Nanobody substitutions against leucyl/phenylalanyl-tRNA--protein transferase

A tryptophan on a beta strand is the landmark of this site on leucyl/phenylalanyl-tRNA--protein transferase. Threonines and alanines lie around it, and nearby helices bring in charged side chains.

The target sequence: MSRIEPHAIPPELLLKAYRAGIFPMADSRDDPEVFWVEPKMRAILPLEGFHLSRSLARTLRRGKFTVTCNAAFEAVIDACAAPRPGAEESWISARIRESYIGLHEHGHAHSIECWHNGRLVGGLYGVGFARVFCGESMFSREPDASKVALAWLVASLRKVGAELLDCQFTTPHLASLGAVEIPQSQYLQLLSKAQRPYSSGELAAARALADAVGDGLGIGGAGVVKGDAAALGLPAGFAALRAEGAGSSSPGNVIAQSLTHTS

The starting nanobody: QVQLQESGGGLVQAGGSLRLSCAASERSSSDISMGWYRQAPGKEREFVATIFVDGTLDYADSVKGRFTISRDNAKNTVYLQMNSLKPEDTAVYYCAAVLYERRKEVWYWGQGTQVTVSS

Backbone model:
Amino acid sequence: MSRIEPHAIPPELLLKAYRAGIFPMADSRDDPEVFWVEPKMRAILPLEGFHLSRSLARTLRRGKFTVTCNAAFEAVIDACAAPRPGAEESWISARIRESYIGLHEHGHAHSIECWHNGRLVGGLYGVGFARVFCGESMFSREPDASKVALAWLVASLRKVGAELLDCQFTTPHLASLGAVEIPQSQYLQLLSKAQRPYSSGELAAARALADAVGDGLGIGGAGVVKGDAAALGLPAGFAALRAEGAGSSSPGNVIAQSLTHTS
Amino acid sequence: QVQLQESGGGLVQAGGSLRLSCAASERSSSDISMGWYRQAPGKEREFVATIFVDGTLDYADSVKGRFTISRDNAKNTVYLQMNSLKPEDTAVYYCAAVLYERRKEVWYWGQGTQVTVSS
């Protein structure tokens, strides 16, 4: 038993599994093994059904938290794996951690970070491809920090024409924000539809969005689509929303306004 | 690996302004998160401001509205414009750069520049 899988799951294999509606888990932080999960019921968060409470809208508009995309992916996954009340063990093992870092380096995993006074106080990460984002985990060290991150995620996904926000399993927290359970067979239908080829019009719109945000993203800000099939343009959508807020209003006002109209 | 060189510190009267500069080398300033921290005598180093790779800005609550961080990628330099200075702003100001590498967060620090605000 001296030779088993490489320390990290290869990014292409991990992505292939997500595209097929399965995902990996571990039994504990120290588990060298993974098991592949295809649940009978799958949680999704309908992008048009995100529940924006008055208090969350107020928090967004006040701008208490500075929000970033892909600024600290490793710190976010480590915070999500940390022990917390009622959850001393984690499905995010060392192998899982390294696997998602690899996927992030290949442009298919993303994080949203919330900062306050220079500290990372909340965030989420997940896997992105085509018109799909699979939210993996979130954490909060101050009230509302994870909800703010999720609001920015939803608004950014809408901006880039994403169609499916997967949550794997619901929680009371996610349900309060609009998550619902559906049968896996229905999830697979949504997943397949969201992975259909892009039209020339969709590609043109994605390029226009990338051009509008310019080079403000730097090298780390991958465009919406770069010729690699199925990359999700979350960073460009995020940048576009932040740019809209840079004028006369805060970025949080833009997020709150975008979510209020359709919710 | 990145090296940081601060400049622009000095003595200024309360209500005045200063502009600090931090030149980065070995790496492009557009590829790293850069920011400012400060340490007053007898106190711990505290956060002042950050500019992230994507251009997002973060400020400590104590300096919001008075300080502005900016970046000039052509000069590989980050600036801290400090307005409406108070005696409480007196500190050594350090430039910092943060790299998010595959294995861990890595911090680089400049030597510091003194800012003294007289009442």

The structures here are all computed, so read every effect on binding as a prediction rather than a measurement. Numbering is sequential along each chain and follows no antibody scheme.

At the start, the binder's CDR2 lays Phe52 against target Thr68, Ala71 and Trp115, with polar neighbors reaching target Thr66 and Arg242. The framework meets the target loop around Asn117, and CDR3 arginines face a group of target glutamates. Each design is built on the best so far, the incumbent, and compared with it.

The first design makes D54E in CDR2, and predicted affinity rises. Asp54 has a salt bridge and a backbone hydrogen bond with target Arg242, of which Glu54 keeps only the bridge. CDR3 also adjusts: binder Tyr100 moves from target Ala72 to Glu74, binder Arg103 gains a backbone hydrogen bond with target Arg97, and binder Arg102 releases target Glu74 and Glu98. The longer acid may preserve the charge pair while letting the binder settle differently. Glu54 is carried forward.

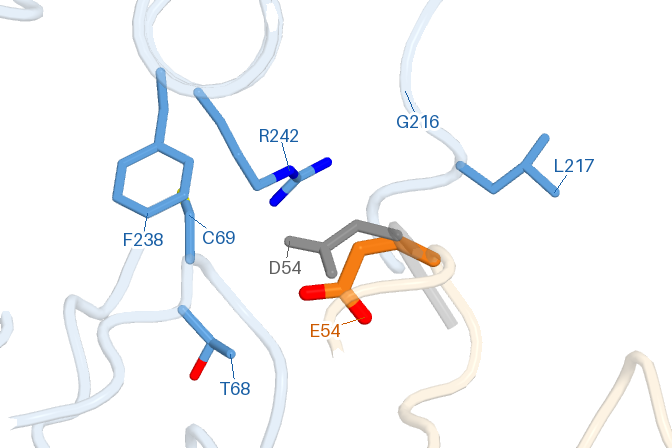
D54E near target Thr68 and Arg242, with the old side chain in gray, the new one in orange and target residues in blue. The close-ups each come from a single predicted structure, whose polar contacts are dashed; the text goes by what most predictions agree on, which may be fewer bonds.

Combining F52W and L57D in CDR2 with R103Y in CDR3 makes predicted affinity fall sharply. No reliable pose emerges, so only the old contacts offer clues. Phe52 sits against target Trp115, Leu57 grazes target Thr66, and Arg103 pairs with target Glu98 and Glu105 while resting on Ile101. Tyrosine cannot replace those salt bridges, but any of the three substitutions could be responsible.

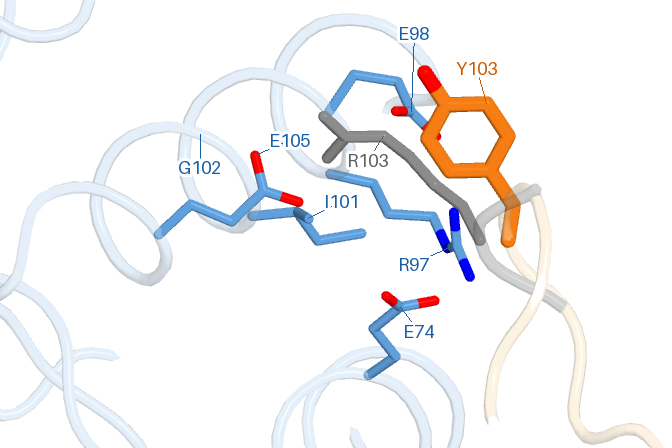
R103Y laid onto the earlier pose, with target Arg97, Glu98, Ile101 and Glu105.

With D58I in CDR2, predicted affinity falls a long way. Asp58 lies against target Thr66 and hydrogen bonds to it, whereas the isoleucine design cannot be placed with confidence. A branched hydrocarbon offers no hydrogen bonding group, which plausibly makes it a poor partner for that threonine.

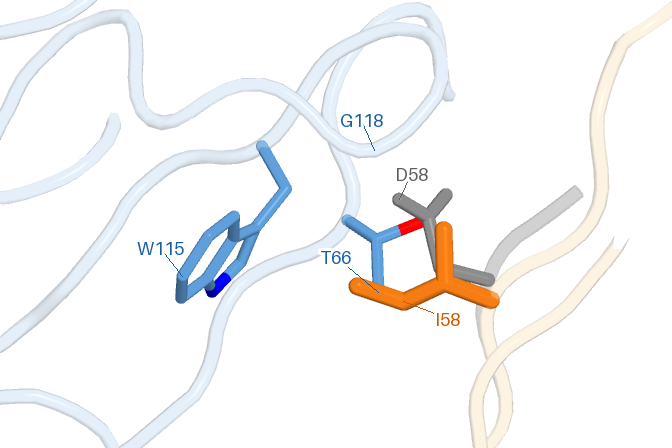
D58I beside target Thr66, Trp115 and Gly118.

T56W, also in CDR2, brings a large fall in predicted affinity. Thr56 touches target Thr68 and hydrogen bonds to target Arg242, a double role suited to a small hydroxyl-bearing residue. An indole is probably too bulky for the same space, though there is no dependable pose to confirm a clash.

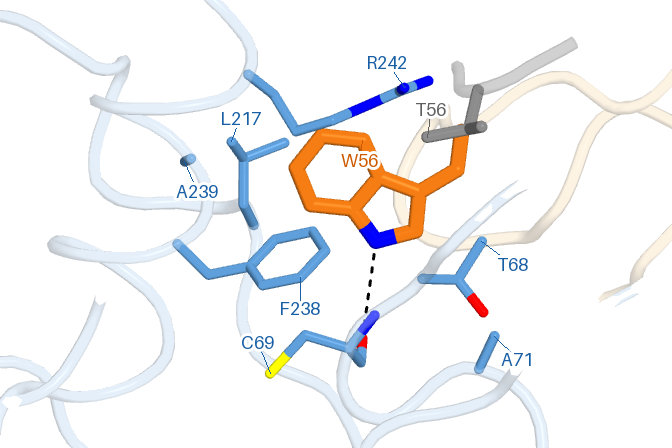
T56W among target Thr68, Ala71, Phe238 and Arg242.

The next design joins F52N, E54D and D58Q in CDR2, and predicted affinity falls steeply, leaving the binding mode unresolved. Asn52 removes the ring that covers target Thr68, Ala71 and Trp115. Asp54 returns to the shorter acid opposite target Arg242, and Gln58 puts a longer, neutral group by target Thr66. Each could cost something, and their shares cannot be separated.

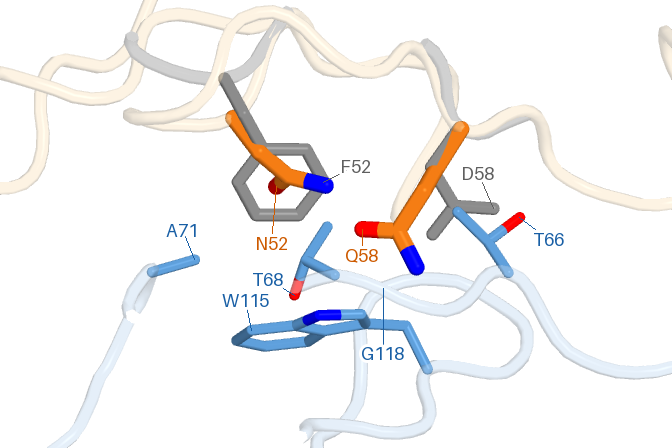
D58Q and F52N superimposed on the earlier pose, with target Thr66, Thr68, Ala71 and Trp115.

For R102S in CDR3, the fall in predicted affinity is large. Arg102 has no persistent contact with the target in the incumbent, yet the serine design finds no convincing pose. The contacts do not explain this, although an effect on loop shape or overall charge is possible.

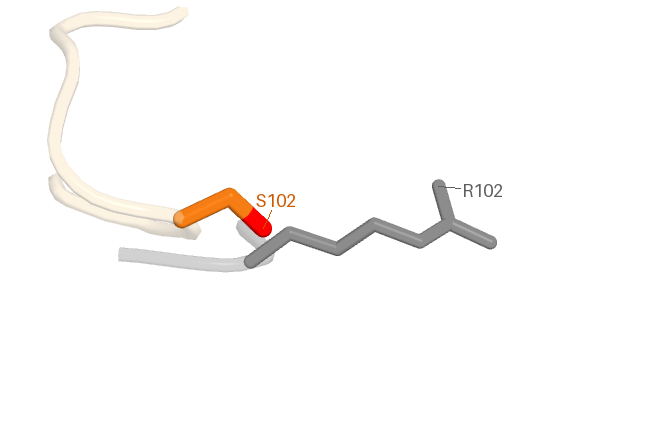
R102S laid onto the earlier pose, with no target residue near enough to draw.

D58S puts a small hydroxyl side chain in CDR2, and predicted affinity falls heavily. Like aspartate, Ser58 touches target Thr66 and hydrogen bonds to it, but the binder shifts. Its Val53, Glu54 and Thr56 gain packing against target Ala71, Thr68 and Arg242 respectively, while framework Asp61 loses its hydrogen bonds to target His116 and Asn117. A bond to Thr66 is apparently not enough, and aspartate's charge or geometry may matter too.

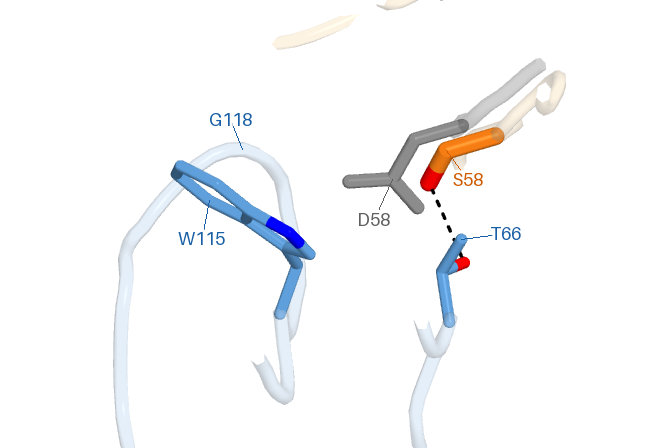
D58S with target Thr66, Trp115 and Gly118.

When R103F is made alone in CDR3, predicted affinity falls far below the incumbent's, and the pose becomes uncertain. Phenylalanine could in principle cover target Ile101 as the arginine does, but it cannot pair with target Glu98 and Glu105. That suggests a positive, flexible side chain suits this acidic surface better than a ring.

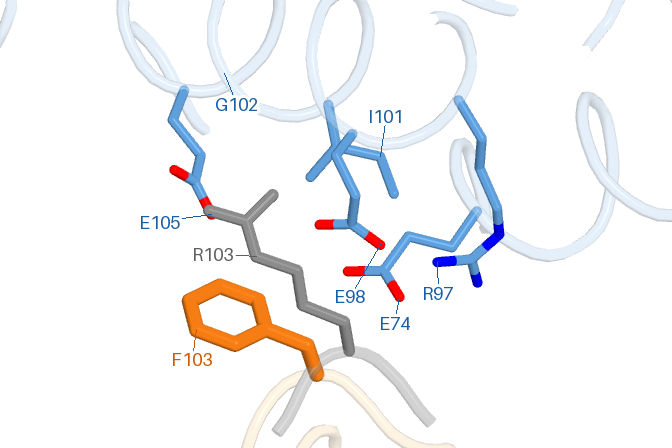
R103F overlaid on the earlier pose, near target Glu98, Ile101 and Glu105.

D58N in CDR2 comes together with Y100F and R103K in CDR3, and predicted affinity falls sharply. The design has no trustworthy pose, conservative as the substitutions look. Asn58 drops the charge beside target Thr66, Phe100 lacks the hydroxyl that bonds to the backbone of target Ala75, and Lys103 offers the target glutamates an amine in place of a guanidinium. No single one can be blamed.

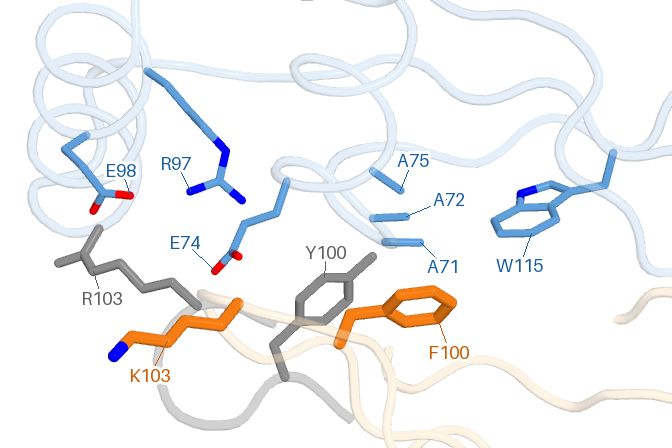
R103K and Y100F with target Glu74, Ala75, Arg97 and Glu98.

V98L in CDR3 leaves predicted affinity essentially level. Neither valine nor leucine holds a steady contact with the target here. Binder Glu54 picks up packing against target Thr68, and binder Tyr100 against target Ala75, without a clear benefit, so the incumbent keeps Val98.

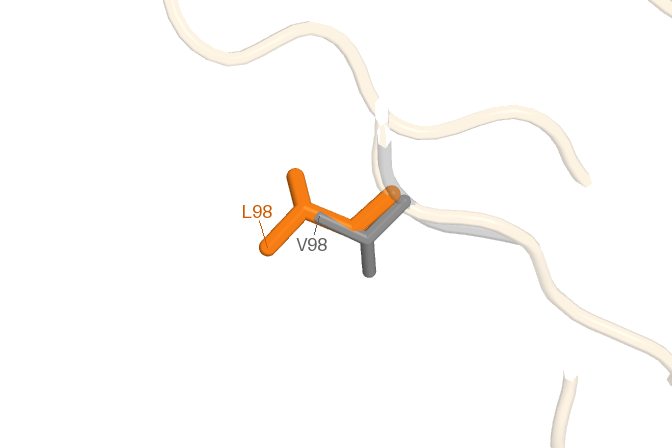
V98L, with no target residue within drawing distance.

After K104Y in CDR3, predicted affinity falls by a wide margin. Lys104 only brushes target Glu74, and the tyrosine design cannot be reliably positioned. So faint a contact explains little, though losing a positive charge near an acidic surface might contribute.

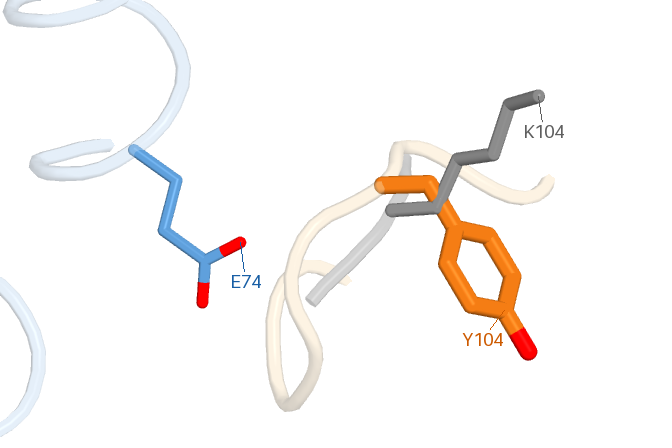
K104Y laid onto the earlier pose beside target Glu74.

With D31L in CDR1, predicted affinity rises sharply. Neither Asp31 nor Leu31 makes a lasting contact, so the effect appears indirect. The pose shifts, bringing neighboring binder Ile32 onto target Ala72 and Trp115, and binder Glu54 onto target Thr68. In exchange, binder Phe47 leaves target Gly118, binder Phe52 leaves target Ala71, and binder Asp61 loses its hydrogen bond to target His116. Replacing the acid may help CDR1 approach the nonpolar patch. This design, carrying Leu31 and Glu54, becomes the incumbent.

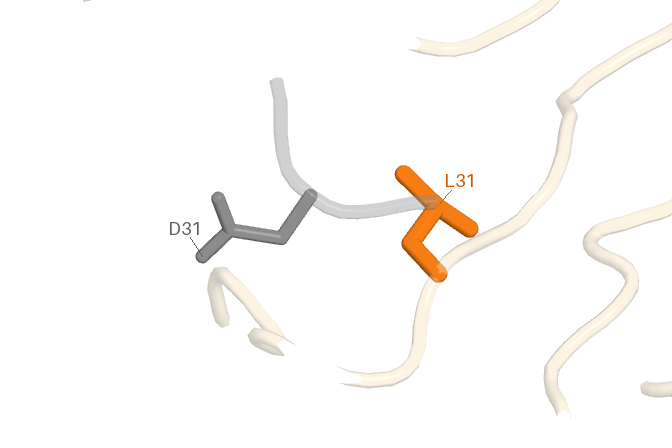
D31L with the old binder laid onto the new pose and no target residue close enough to draw.

F52W is now tried by itself in CDR2, and predicted affinity falls. Trp52 retains the phenylalanine's contacts with target Thr68 and Trp115 and also reaches Thr66. Elsewhere, binder Glu105 gains packing with target Leu120 and a salt bridge to target Arg141. These added contacts do not account for the loss, so perhaps the larger ring fits with some strain.

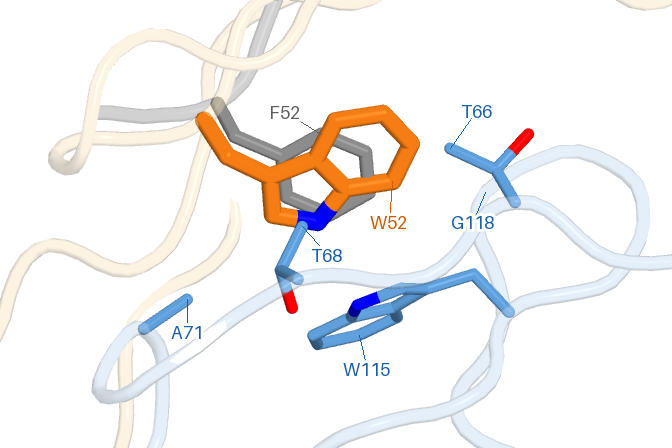
F52W against target Thr66, Thr68 and Trp115.

Making L57Q in CDR2 along with Y100T and R103T in CDR3 produces a steep fall in predicted affinity. Gln57 gives up a marginal touch on target Thr66. In the incumbent, Tyr100 spans target Glu74, Ala75 and Asp78 and hydrogen bonds to Asp78, whereas Thr100 reaches only Glu74. Thr103 still rests on target Arg97 and removes a close approach of like charges. The lost tyrosine contacts are the most visible cost, but the design does not isolate them.

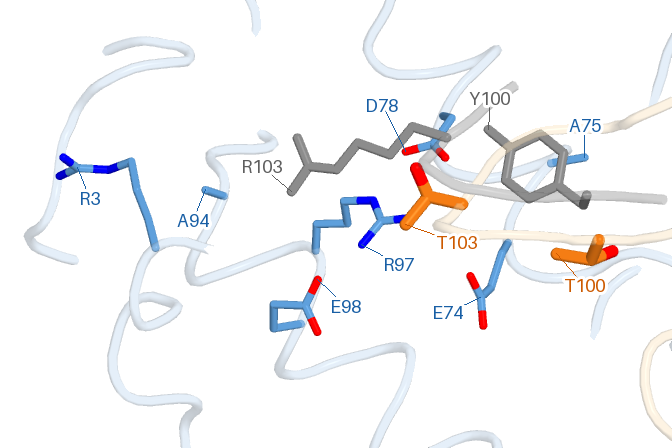
Y100T and R103T with target Glu74, Ala75, Asp78 and Arg97.

On making E105Y in the binder's CDR3, predicted affinity falls. The glutamate just skims target Leu120, while the tyrosine settles against target Ala75, and binder Trp107 loses its contact with target Arg119. The new ring may disturb this end of the loop by more than its own packing repays.

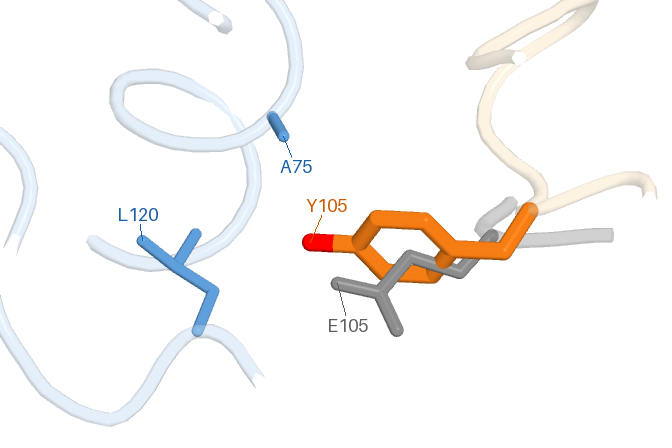
E105Y near target Ala75 and Leu120.

V98L, R102S and W107F are combined in CDR3, and predicted affinity rises. Unlike the valine, Leu98 now reaches target Trp115. Ser102, like the arginine, has no steady partner, and Phe107 keeps the tryptophan's contact with target Arg119. Binder Phe47 regains target Gly118, while binder Glu105 meets target Leu120 and forms a salt bridge to Arg141. All three substitutions are kept, and none can take sole credit. On an earlier incumbent V98L is neutral and R102S very costly, so their effects seem to depend on the pose and the surrounding residues.

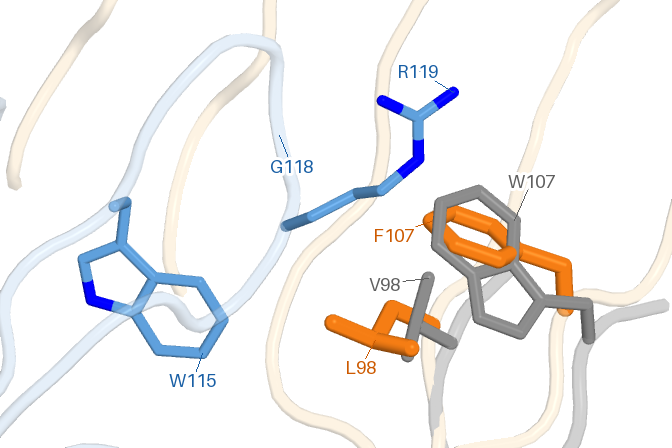
W107F and V98L with target Trp115, Gly118 and Arg119.

That design is the best of the series, differing from the start by D31L, D54E, V98L, R102S and W107F. Its predicted affinity is far above the starting nanobody's, and its interface is modeled with confidence.

The final sequence: QVQLQESGGGLVQAGGSLRLSCAASERSSSLISMGWYRQAPGKEREFVATIFVEGTLDYADSVKGRFTISRDNAKNTVYLQMNSLKPEDTAVYYCAALLYESRKEVFYWGQGTQVTVSS

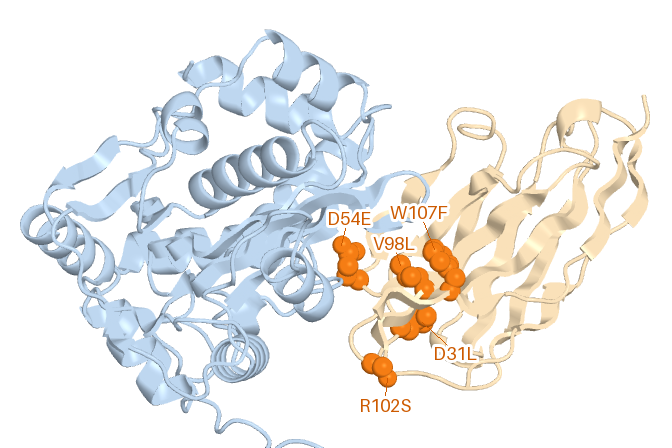
The whole final complex, with the target in pale blue, the binder in pale orange and side chains that differ from the start as orange spheres.

For this target, the predictions favor nonpolar cover for Trp115, supplied by binder Ile32, Phe52 and Leu98, with leucine preferred to aspartate at nearby position 31. Beside that patch they favor specific polar residues in CDR2: Glu54 and a small Thr56 facing target Arg242, and Asp58 facing target Thr66. Framework Tyr37 and Phe47 hold the target loop at Asn117.

In CDR3, the favored arrangement has Tyr100 lying along the target helix from Glu74 to Asp78, and Arg103 pairing with target Asp78 despite the nearby positive charge of target Arg97. Binder Glu105 supplies an acid for target Arg141, and Phe107 a ring for target Arg119. The predictions argue against tryptophan at binder positions 52 and 56, replacing Asp58, and putting aromatic residues at positions 103 to 105. Extra contacts alone do not assure higher predicted affinity, and a substitution is worth judging again once the pose has moved.